Mutations in a nanobody designed against a Paenibacillus DUF7662 protein

The target is a DUF7662 domain-containing protein from an unclassified Paenibacillus. Its sequence, possibly one domain of that protein, is: MFKFENISRVLQLTDNNQATLKIEHLNELVKEIDPDGFPNSAYDKSWRTWWSNNKSSPKRQCHAWLSVGWQTDVSKSKQGEYITFIRE

The site is largely helical, mixing nonpolar and charged side chains, with adjoining loops and a short strand. The binder is a nanobody whose starting sequence has no reliable placement on the target: QVQLVESGGGSVQAGGSLRLSCAASGSISSFVSMGWYRQAPGKQRELVAAIIFDGRTGYADFVKGRFTISRDNAKNTVYLQMNSLKPEDTAVYYCKARKLERGGLLEIPSYWGQGTQVTVSS

Co-folded model of the target and the binder:
Amino acid sequence: MFKFENISRVLQLTDNNQATLKIEHLNELVKEIDPDGFPNSAYDKSWRTWWSNNKSSPKRQCHAWLSVGWQTDVSKSKQGEYITFIRE
Amino acid sequence: QVQLVESGGGSVQAGGSLRLSCAASGSISSFVSMGWYRQAPGKQRELVAAIIFDGRTGYADFVKGRFTISRDNAKNTVYLQMNSLKPEDTAVYYCKARKLERGGLLEIPSYWGQGTQVTVSS
Repeated sequence: MFKFENISRVLQLTDNNQATLKIEHLNELVKEIDPDGFPNSAYDKSWRTWWSNNKSSPKRQCHAWLSVGWQTDVSKSKQGEYITFIRE
Repeated sequence: QVQLVESGGGSVQAGGSLRLSCAASGSISSFVSMGWYRQAPGKQRELVAAIIFDGRTGYADFVKGRFTISRDNAKNTVYLQMNSLKPEDTAVYYCKARKLERGGLLEIPSYWGQGTQVTVSS
């Protein structure tokens, strides 16, 4: 079972309305709970879908950031490097 | 900067118990996570147990219900209760914390304690 709750905490601690975070740092946080870290689809050509805000399933990783009021913005993100999160 | 000070290590016979403590210099309720790692001679440092901000816990498979991580936010301390100790648990045990540093471009640095030796004799 993947657990992405450390991402939720990082976003909760952020004072700004935008946060750009290196994917490798987010992966280190996930590995503190699940040693396997992010799947290949977080990095490969499917990365936009993996990081999307689509709530089609309750098990999707996006619930980790959507539940705390944040969204990804893949147009301000770069495959394999960093993901930009935004909130209102 | 976060300072972490471990205590409670020592020597014990197999089957015995020890309780490790890790006192932090700052408020642990503001950390992303805290955990315990261990390193035996000739082996890589490995995760033992972790506790995240909301109190949920995780354990390495080798723990098999013998160890319990807990925390006391008022004392800024995390504990590892180790029961049914085996000789293969002999290692230096390290406390680790992660805290978000402000500034936006950011690192989520790890802070480590100095380690405390646990020795389990057969």

Structures and outcomes are computed rather than measured, with each mutation's effect inferred from how a structure prediction model rates the interface. Numbering is sequential along each chain, and residues belong to the binder unless marked as the target's.

The first mutant has tyrosine in place of Phe53 in CDR2 and, in CDR3, histidine for Arg98, aspartate for Leu100 and methionine for Ile108. It comes out behind in the prediction and is dropped. Neither sequence docks convincingly, so contacts cannot explain the difference.

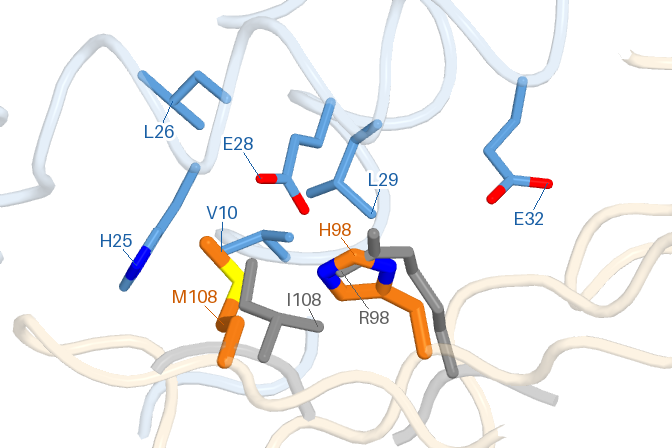
Histidine for Arg98 and methionine for Ile108 near target His25 and Leu29, with old side chains gray, new ones orange and target residues blue. Each close-up shows one of several predicted models, with close polar atoms joined by dashes; the discussion ignores those that don't recur across predictions.

Phenylalanine in place of Arg98, with asparagine in place of Leu106, is predicted to stabilize the complex. A defined pose emerges: Phe98 rests against target Glu28, Leu29 and Glu32, while Asn106 pairs backbones with target Thr20 and contacts target Leu21. Either CDR3 mutation may help anchor the loop, and both enter the parent sequence, the best design so far.

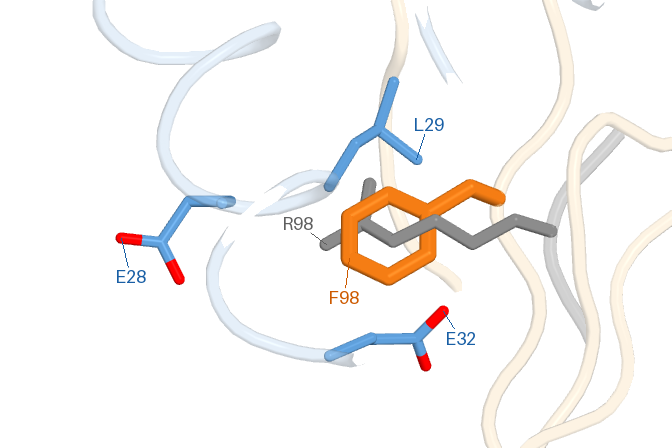
Phenylalanine for Arg98 beside target Glu28, Leu29 and Glu32.

With serine in place of Leu100 and valine in place of Leu105, predicted binding is weaker. Ser100 still meets target Leu13, but Val105 leaves target Thr20, Leu21 and Lys22, and Arg102 loses its hydrogen bond to the target Leu13 backbone. The shorter side chains probably support the loop less well, and neither is kept.

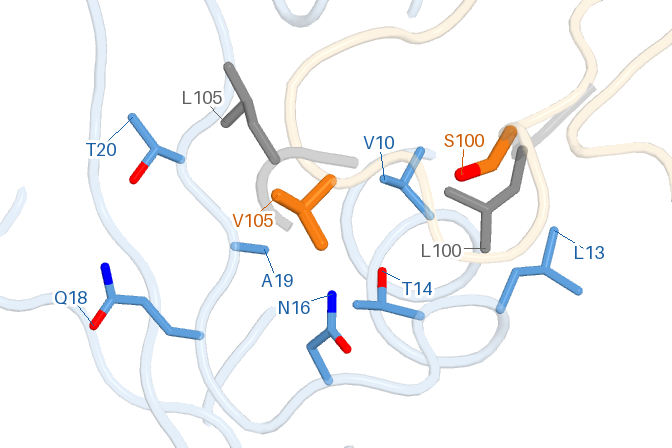
Serine for Leu100 and valine for Leu105 near target Leu13 and Thr20, with the old binder overlaid on the new pose.

A mutant with isoleucine in place of Gly35, methionine for Phe53, proline for Gly58 and serine for Asn106 is inferior by the score and is discarded. Ile35, Met53 and Pro58 add packing against target Glu32, Leu13 and Met1, respectively. Ser106 keeps the backbone pairing but releases target Leu21, and framework Leu47 leaves target Glu32, losses that may outweigh the gains.

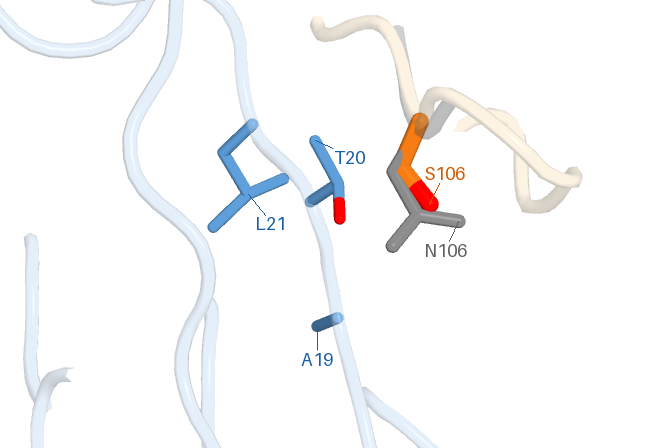
Serine for Asn106 beside target Ala19, Thr20 and Leu21.

Methionine in place of Ser29, glutamate for Phe53 and arginine for Asp54 are predicted to diminish binding greatly, leaving no dependable pose. In the parent sequence, which stands, the Ser29 backbone and Phe53 both engage target Arg9. Although the new charges look complementary to target Arg9 and Glu5, they apparently cannot compensate.

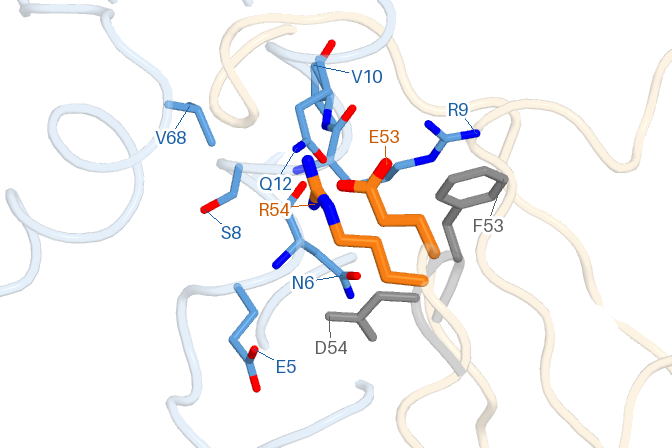
Glutamate for Phe53 and arginine for Asp54, overlaid on the earlier pose near target Glu5 and Arg9.

Asparagine in place of Gly35, tyrosine for Arg102, leucine for Glu107 and threonine for Ile108 come out far behind in the prediction and are rejected. Docking becomes uncertain. Arg102 and Glu107 otherwise form salt bridges with target Asp15 and Lys22, and Ile108 sits among target Val10, Leu21, His25 and Leu29, so both charge pairing and nonpolar packing probably suffer.

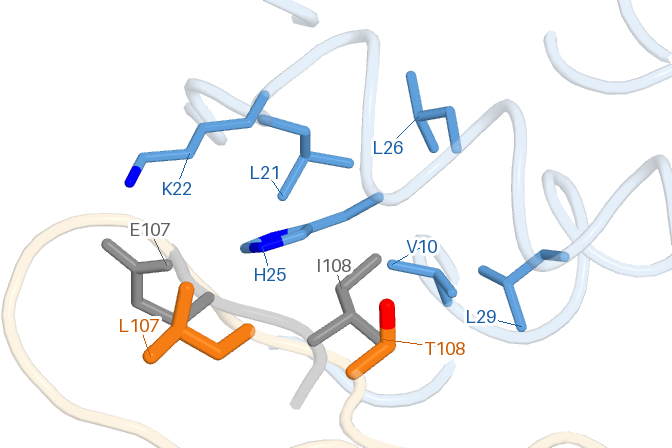
Leucine for Glu107 and threonine for Ile108 near target Lys22 and His25.

Arginine in place of Val32 and serine in place of Ile52 are predicted to destabilize the complex severely, and neither is retained. No reliable pose remains. Val32 in CDR1 normally nestles among target Asn6, Arg9, Val10 and Leu29, where a long cation would plausibly be crowded and repelled. Serine also offers less than Ile52 to pack against target Glu5.

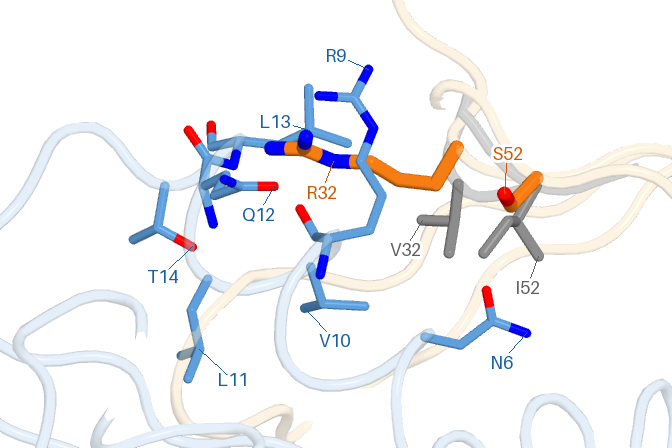
Arginine for Val32 and serine for Ile52, overlaid on the earlier pose near target Asn6, Arg9 and Val10.

With tyrosine in place of Phe53 and asparagine in place of Gly58, predicted binding is stronger. Tyr53 preserves the packing against target Arg9 and adds a hydrogen bond to target Glu5, while Asn58 bonds to the target backbone at Glu32 and Ile33. Lys96 gains a salt bridge with target Glu28, although Asn106 loses its strand pairing. Both CDR2 mutations join the parent sequence.

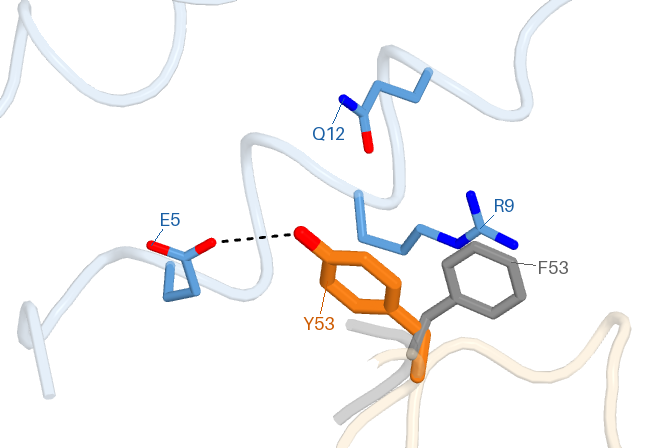
Tyrosine for Phe53 beside target Glu5, Arg9 and Gln12.

Valine in place of Asn106 and leucine in place of Ile108 leave predicted binding about unchanged. Leu108 keeps most of isoleucine's contacts but gives up target Leu21, which Val106 now covers along with target Ala19. This patch seems to accept a similar nonpolar residue, but the parent sequence stays.

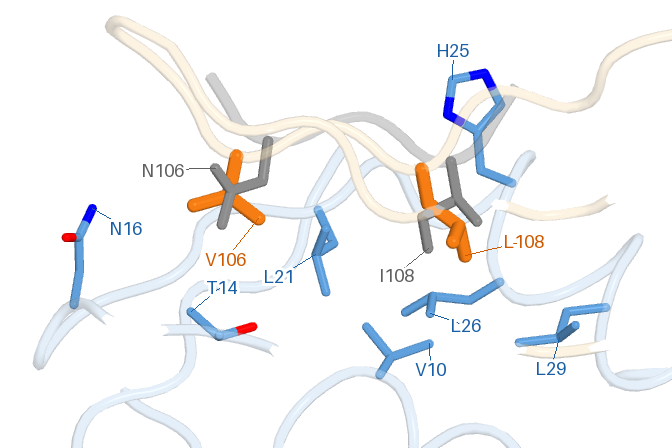
Valine for Asn106 and leucine for Ile108 near target Val10, Leu21 and His25.

Asparagine in place of Ser33, leucine for Phe98 and asparagine for Leu105 give a mutant far inferior by the score, which is set aside. Asn33 loses serine's hydrogen bond to target Glu32, Leu98 retains only target Leu29, and Ala50 also leaves target Glu32. Since Leu105 has no lasting contact to lose, the loosening around that glutamate is the likelier cause.

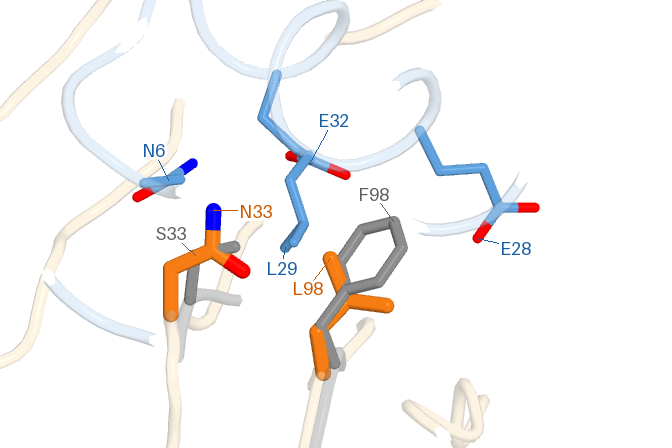
Asparagine for Ser33 and leucine for Phe98 near target Leu29 and Glu32.

Predicted binding is much weaker with isoleucine in place of Ser33, valine for Ile52, isoleucine for Leu100 and arginine for Ile108. The mutant cannot be placed reliably and is dropped. Ile33 lacks a hydroxyl for target Glu32, and Arg108 would bring charge into a largely nonpolar patch; either could be responsible.

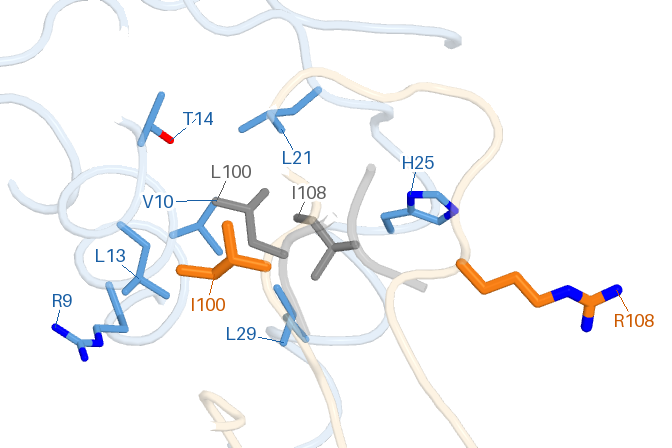
Isoleucine for Leu100 and arginine for Ile108, overlaid on the earlier pose near target Val10, Leu13 and Leu21.

Isoleucine in place of Tyr53, tryptophan for Thr57, leucine for Lys96 and asparagine for Ser110 are predicted to destabilize the complex greatly. The pose is unresolved, and none is kept. Removing the Tyr53 hydrogen bond to target Glu5 and the Lys96 salt bridge to target Glu28 may contribute, as may added bulk near target Met1.

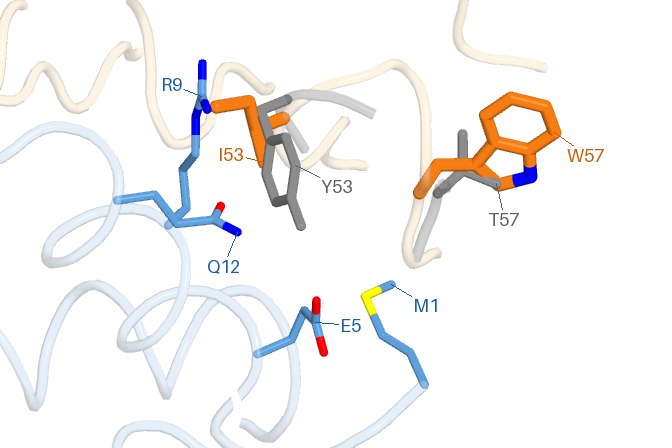
Isoleucine for Tyr53 and tryptophan for Thr57, overlaid on the earlier pose near target Met1, Glu5 and Arg9.

Arginine in place of both Tyr53 and Leu100, with isoleucine for Thr57, comes out behind in the prediction. Arg100 hydrogen-bonds to target Thr14 and Asp54 pairs with target Arg9, but Arg53 abandons target Glu5 and Arg9 for target Leu13. Arg56 also approaches the like charge of target Arg9. The exchange appears unfavorable, and the parent sequence holds.

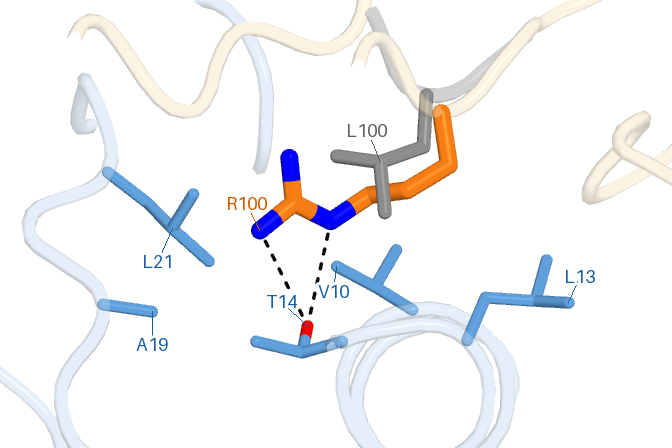
Arginine for Leu100 beside target Leu13 and Thr14.

Serine in place of Met34, tryptophan for Phe98, isoleucine for Leu100 and valine for Ile108 come out roughly level in the prediction and are not adopted. Trp98 hydrogen-bonds to target Glu32 and Ile100 adds target Val10, whereas the smaller Val108 reaches only target Val10 and the Lys96 salt bridge disappears. Gains and losses may cancel.

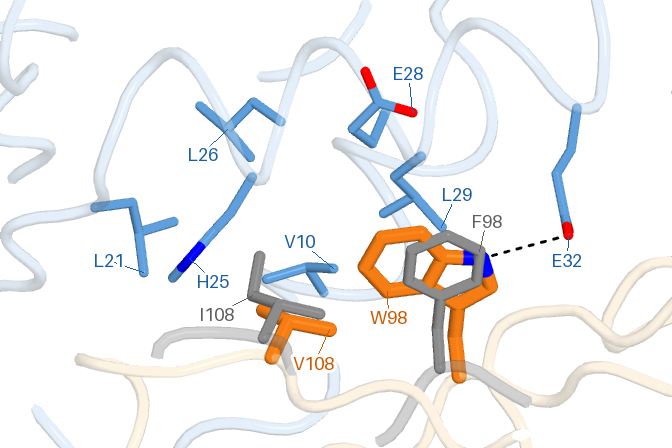
Tryptophan for Phe98 and valine for Ile108 near target Val10, Leu29 and Glu32.

Threonine in place of Ile52 and glycine in place of Leu100 are predicted to diminish binding sharply. No clear pose survives, so both are rejected. The original side chains lie against target Met1 and Leu13, respectively, suggesting a loss of nonpolar contact, and glycine may also loosen CDR3.

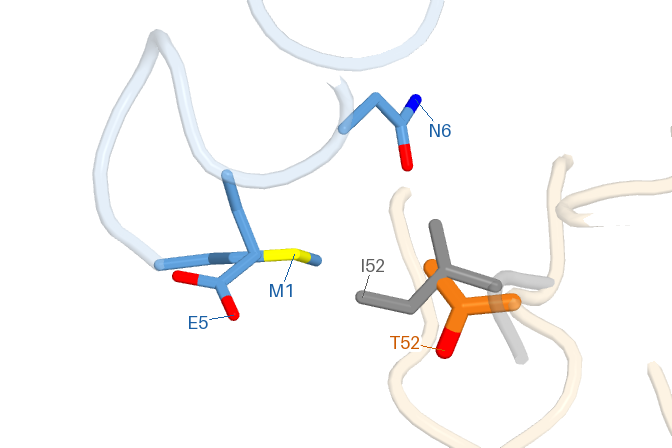
Threonine for Ile52, overlaid on the earlier pose near target Met1, Glu5 and Asn6.

A mutant with methionine in place of Ser29, threonine for Ser33 and arginine for both Tyr53 and Asn58 is comparable by the score. Thr33 and Arg58 preserve their predecessors' hydrogen bonds. Arg53 shifts to target Leu13 and Val32 loses some packing, perhaps offset by a salt bridge between Asp54 and target Arg9. The parent sequence is unchanged.

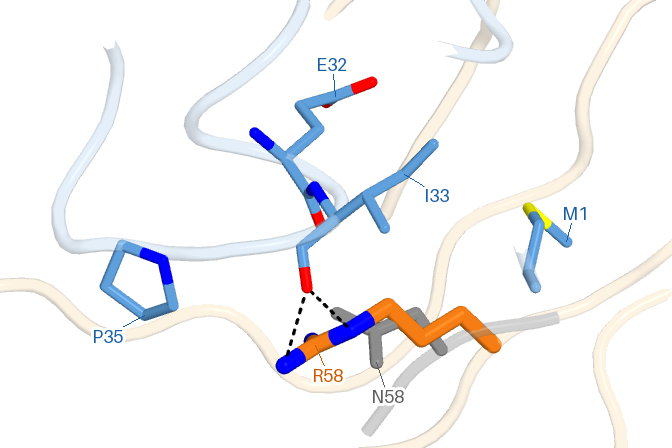
Arginine for Asn58 beside target Glu32 and Ile33.

Isoleucine in place of Val32, threonine for Ser33, glutamine for Arg102 and glutamate for Gly104 are predicted to boost binding. Ile32 keeps valine's partners, while Thr33 retains the hydrogen bond and adds packing against target Asn6 and Glu32. Gln102 trades the salt bridge with target Asp15 for a bond to its backbone, and Glu104 makes no lasting contact. All carry forward, though their contributions cannot be separated.

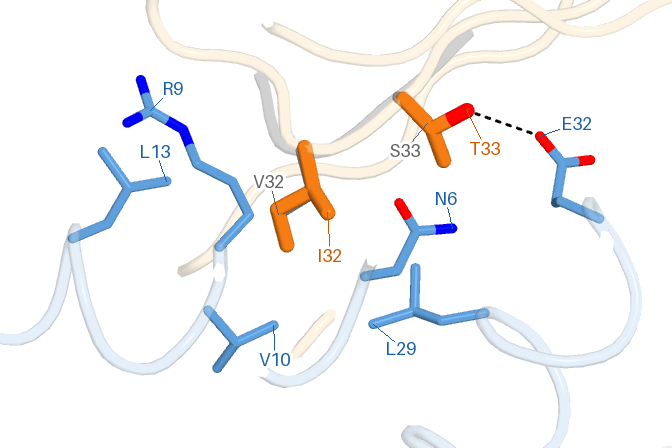
Isoleucine for Val32 and threonine for Ser33 near target Asn6, Val10 and Glu32.

With tyrosine in place of Arg56, phenylalanine for Leu100 and proline for Leu105, predicted binding is far weaker, and the mutant is discarded. Tyr56 forfeits a salt bridge with target Glu5, and Pro105 leaves target Thr20. Phe100 touches more of the target but may displace its neighbors, since Gln102 loses its bond to target Leu13 and Ile108 releases target Leu21.

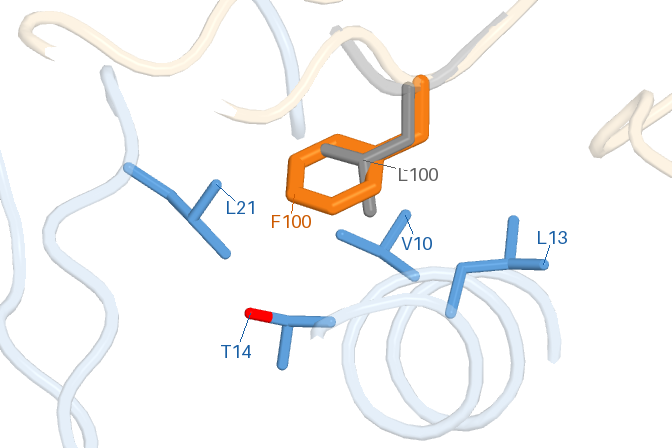
Phenylalanine for Leu100 beside target Val10, Leu13 and Thr14.

Isoleucine in place of both Phe31 and Leu105, with glutamate for Ser110, comes out ahead in the prediction and is kept. Position 105 shifts from target Thr20 to target Lys22, Gln102 gains a hydrogen bond to target Asp15, and Ile31 grazes target Leu13. Yet Glu110 sits near the like-charged target Glu28, and Thr33 and Ile108 lose some packing, so the contacts do not fully explain the gain.

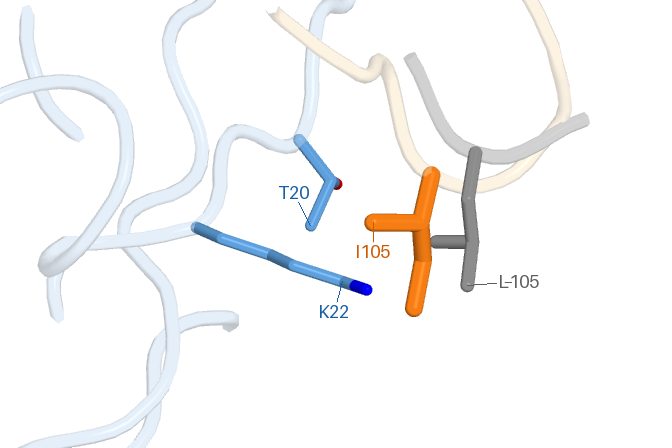
Isoleucine for Leu105 beside target Thr20 and Lys22.

This mutant is the best design overall, with a confidently modelled interface and far stronger predicted binding than the start. Its sequence is: QVQLVESGGGSVQAGGSLRLSCAASGSISSIITMGWYRQAPGKQRELVAAIIYDGRTNYADFVKGRFTISRDNAKNTVYLQMNSLKPEDTAVYYCKAFKLEQGEINEIPEYWGQGTQVTVSS

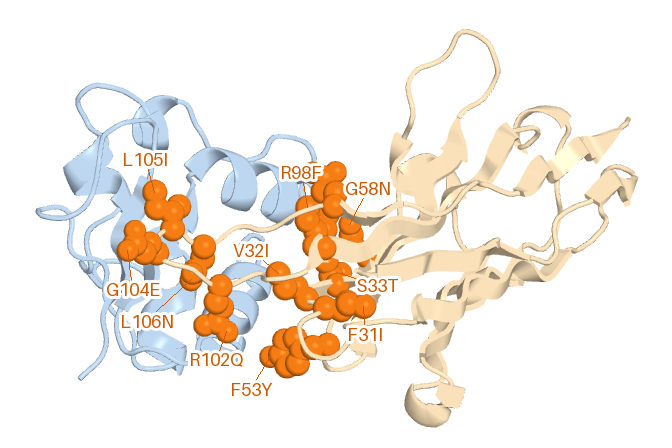
The final complex, with the target pale blue, the binder pale orange and side chains that differ from the start as orange spheres.

The predictions favor a nonpolar center against target Val10, Leu13, Leu21 and Leu29: valine or isoleucine at binder position 32, an aromatic such as phenylalanine at 98, and leucine or isoleucine at 100 and 108. Around it, they favor a small hydroxyl at 33 for target Glu32, Tyr53 and Arg56 for target Glu5, Glu107 for target Lys22, and hydrogen-bond donors at 58 and 102 for exposed target backbone. Ile52 covers target Met1, while Ile105 and Asn106 follow the target strand.

They disfavor charge at 32, polar or charged residues at 108, smaller residues at 52, large changes of size or polarity at 100, and loss of the hydroxyl at 33. Because every mutant combines several mutations, these preferences remain inferences.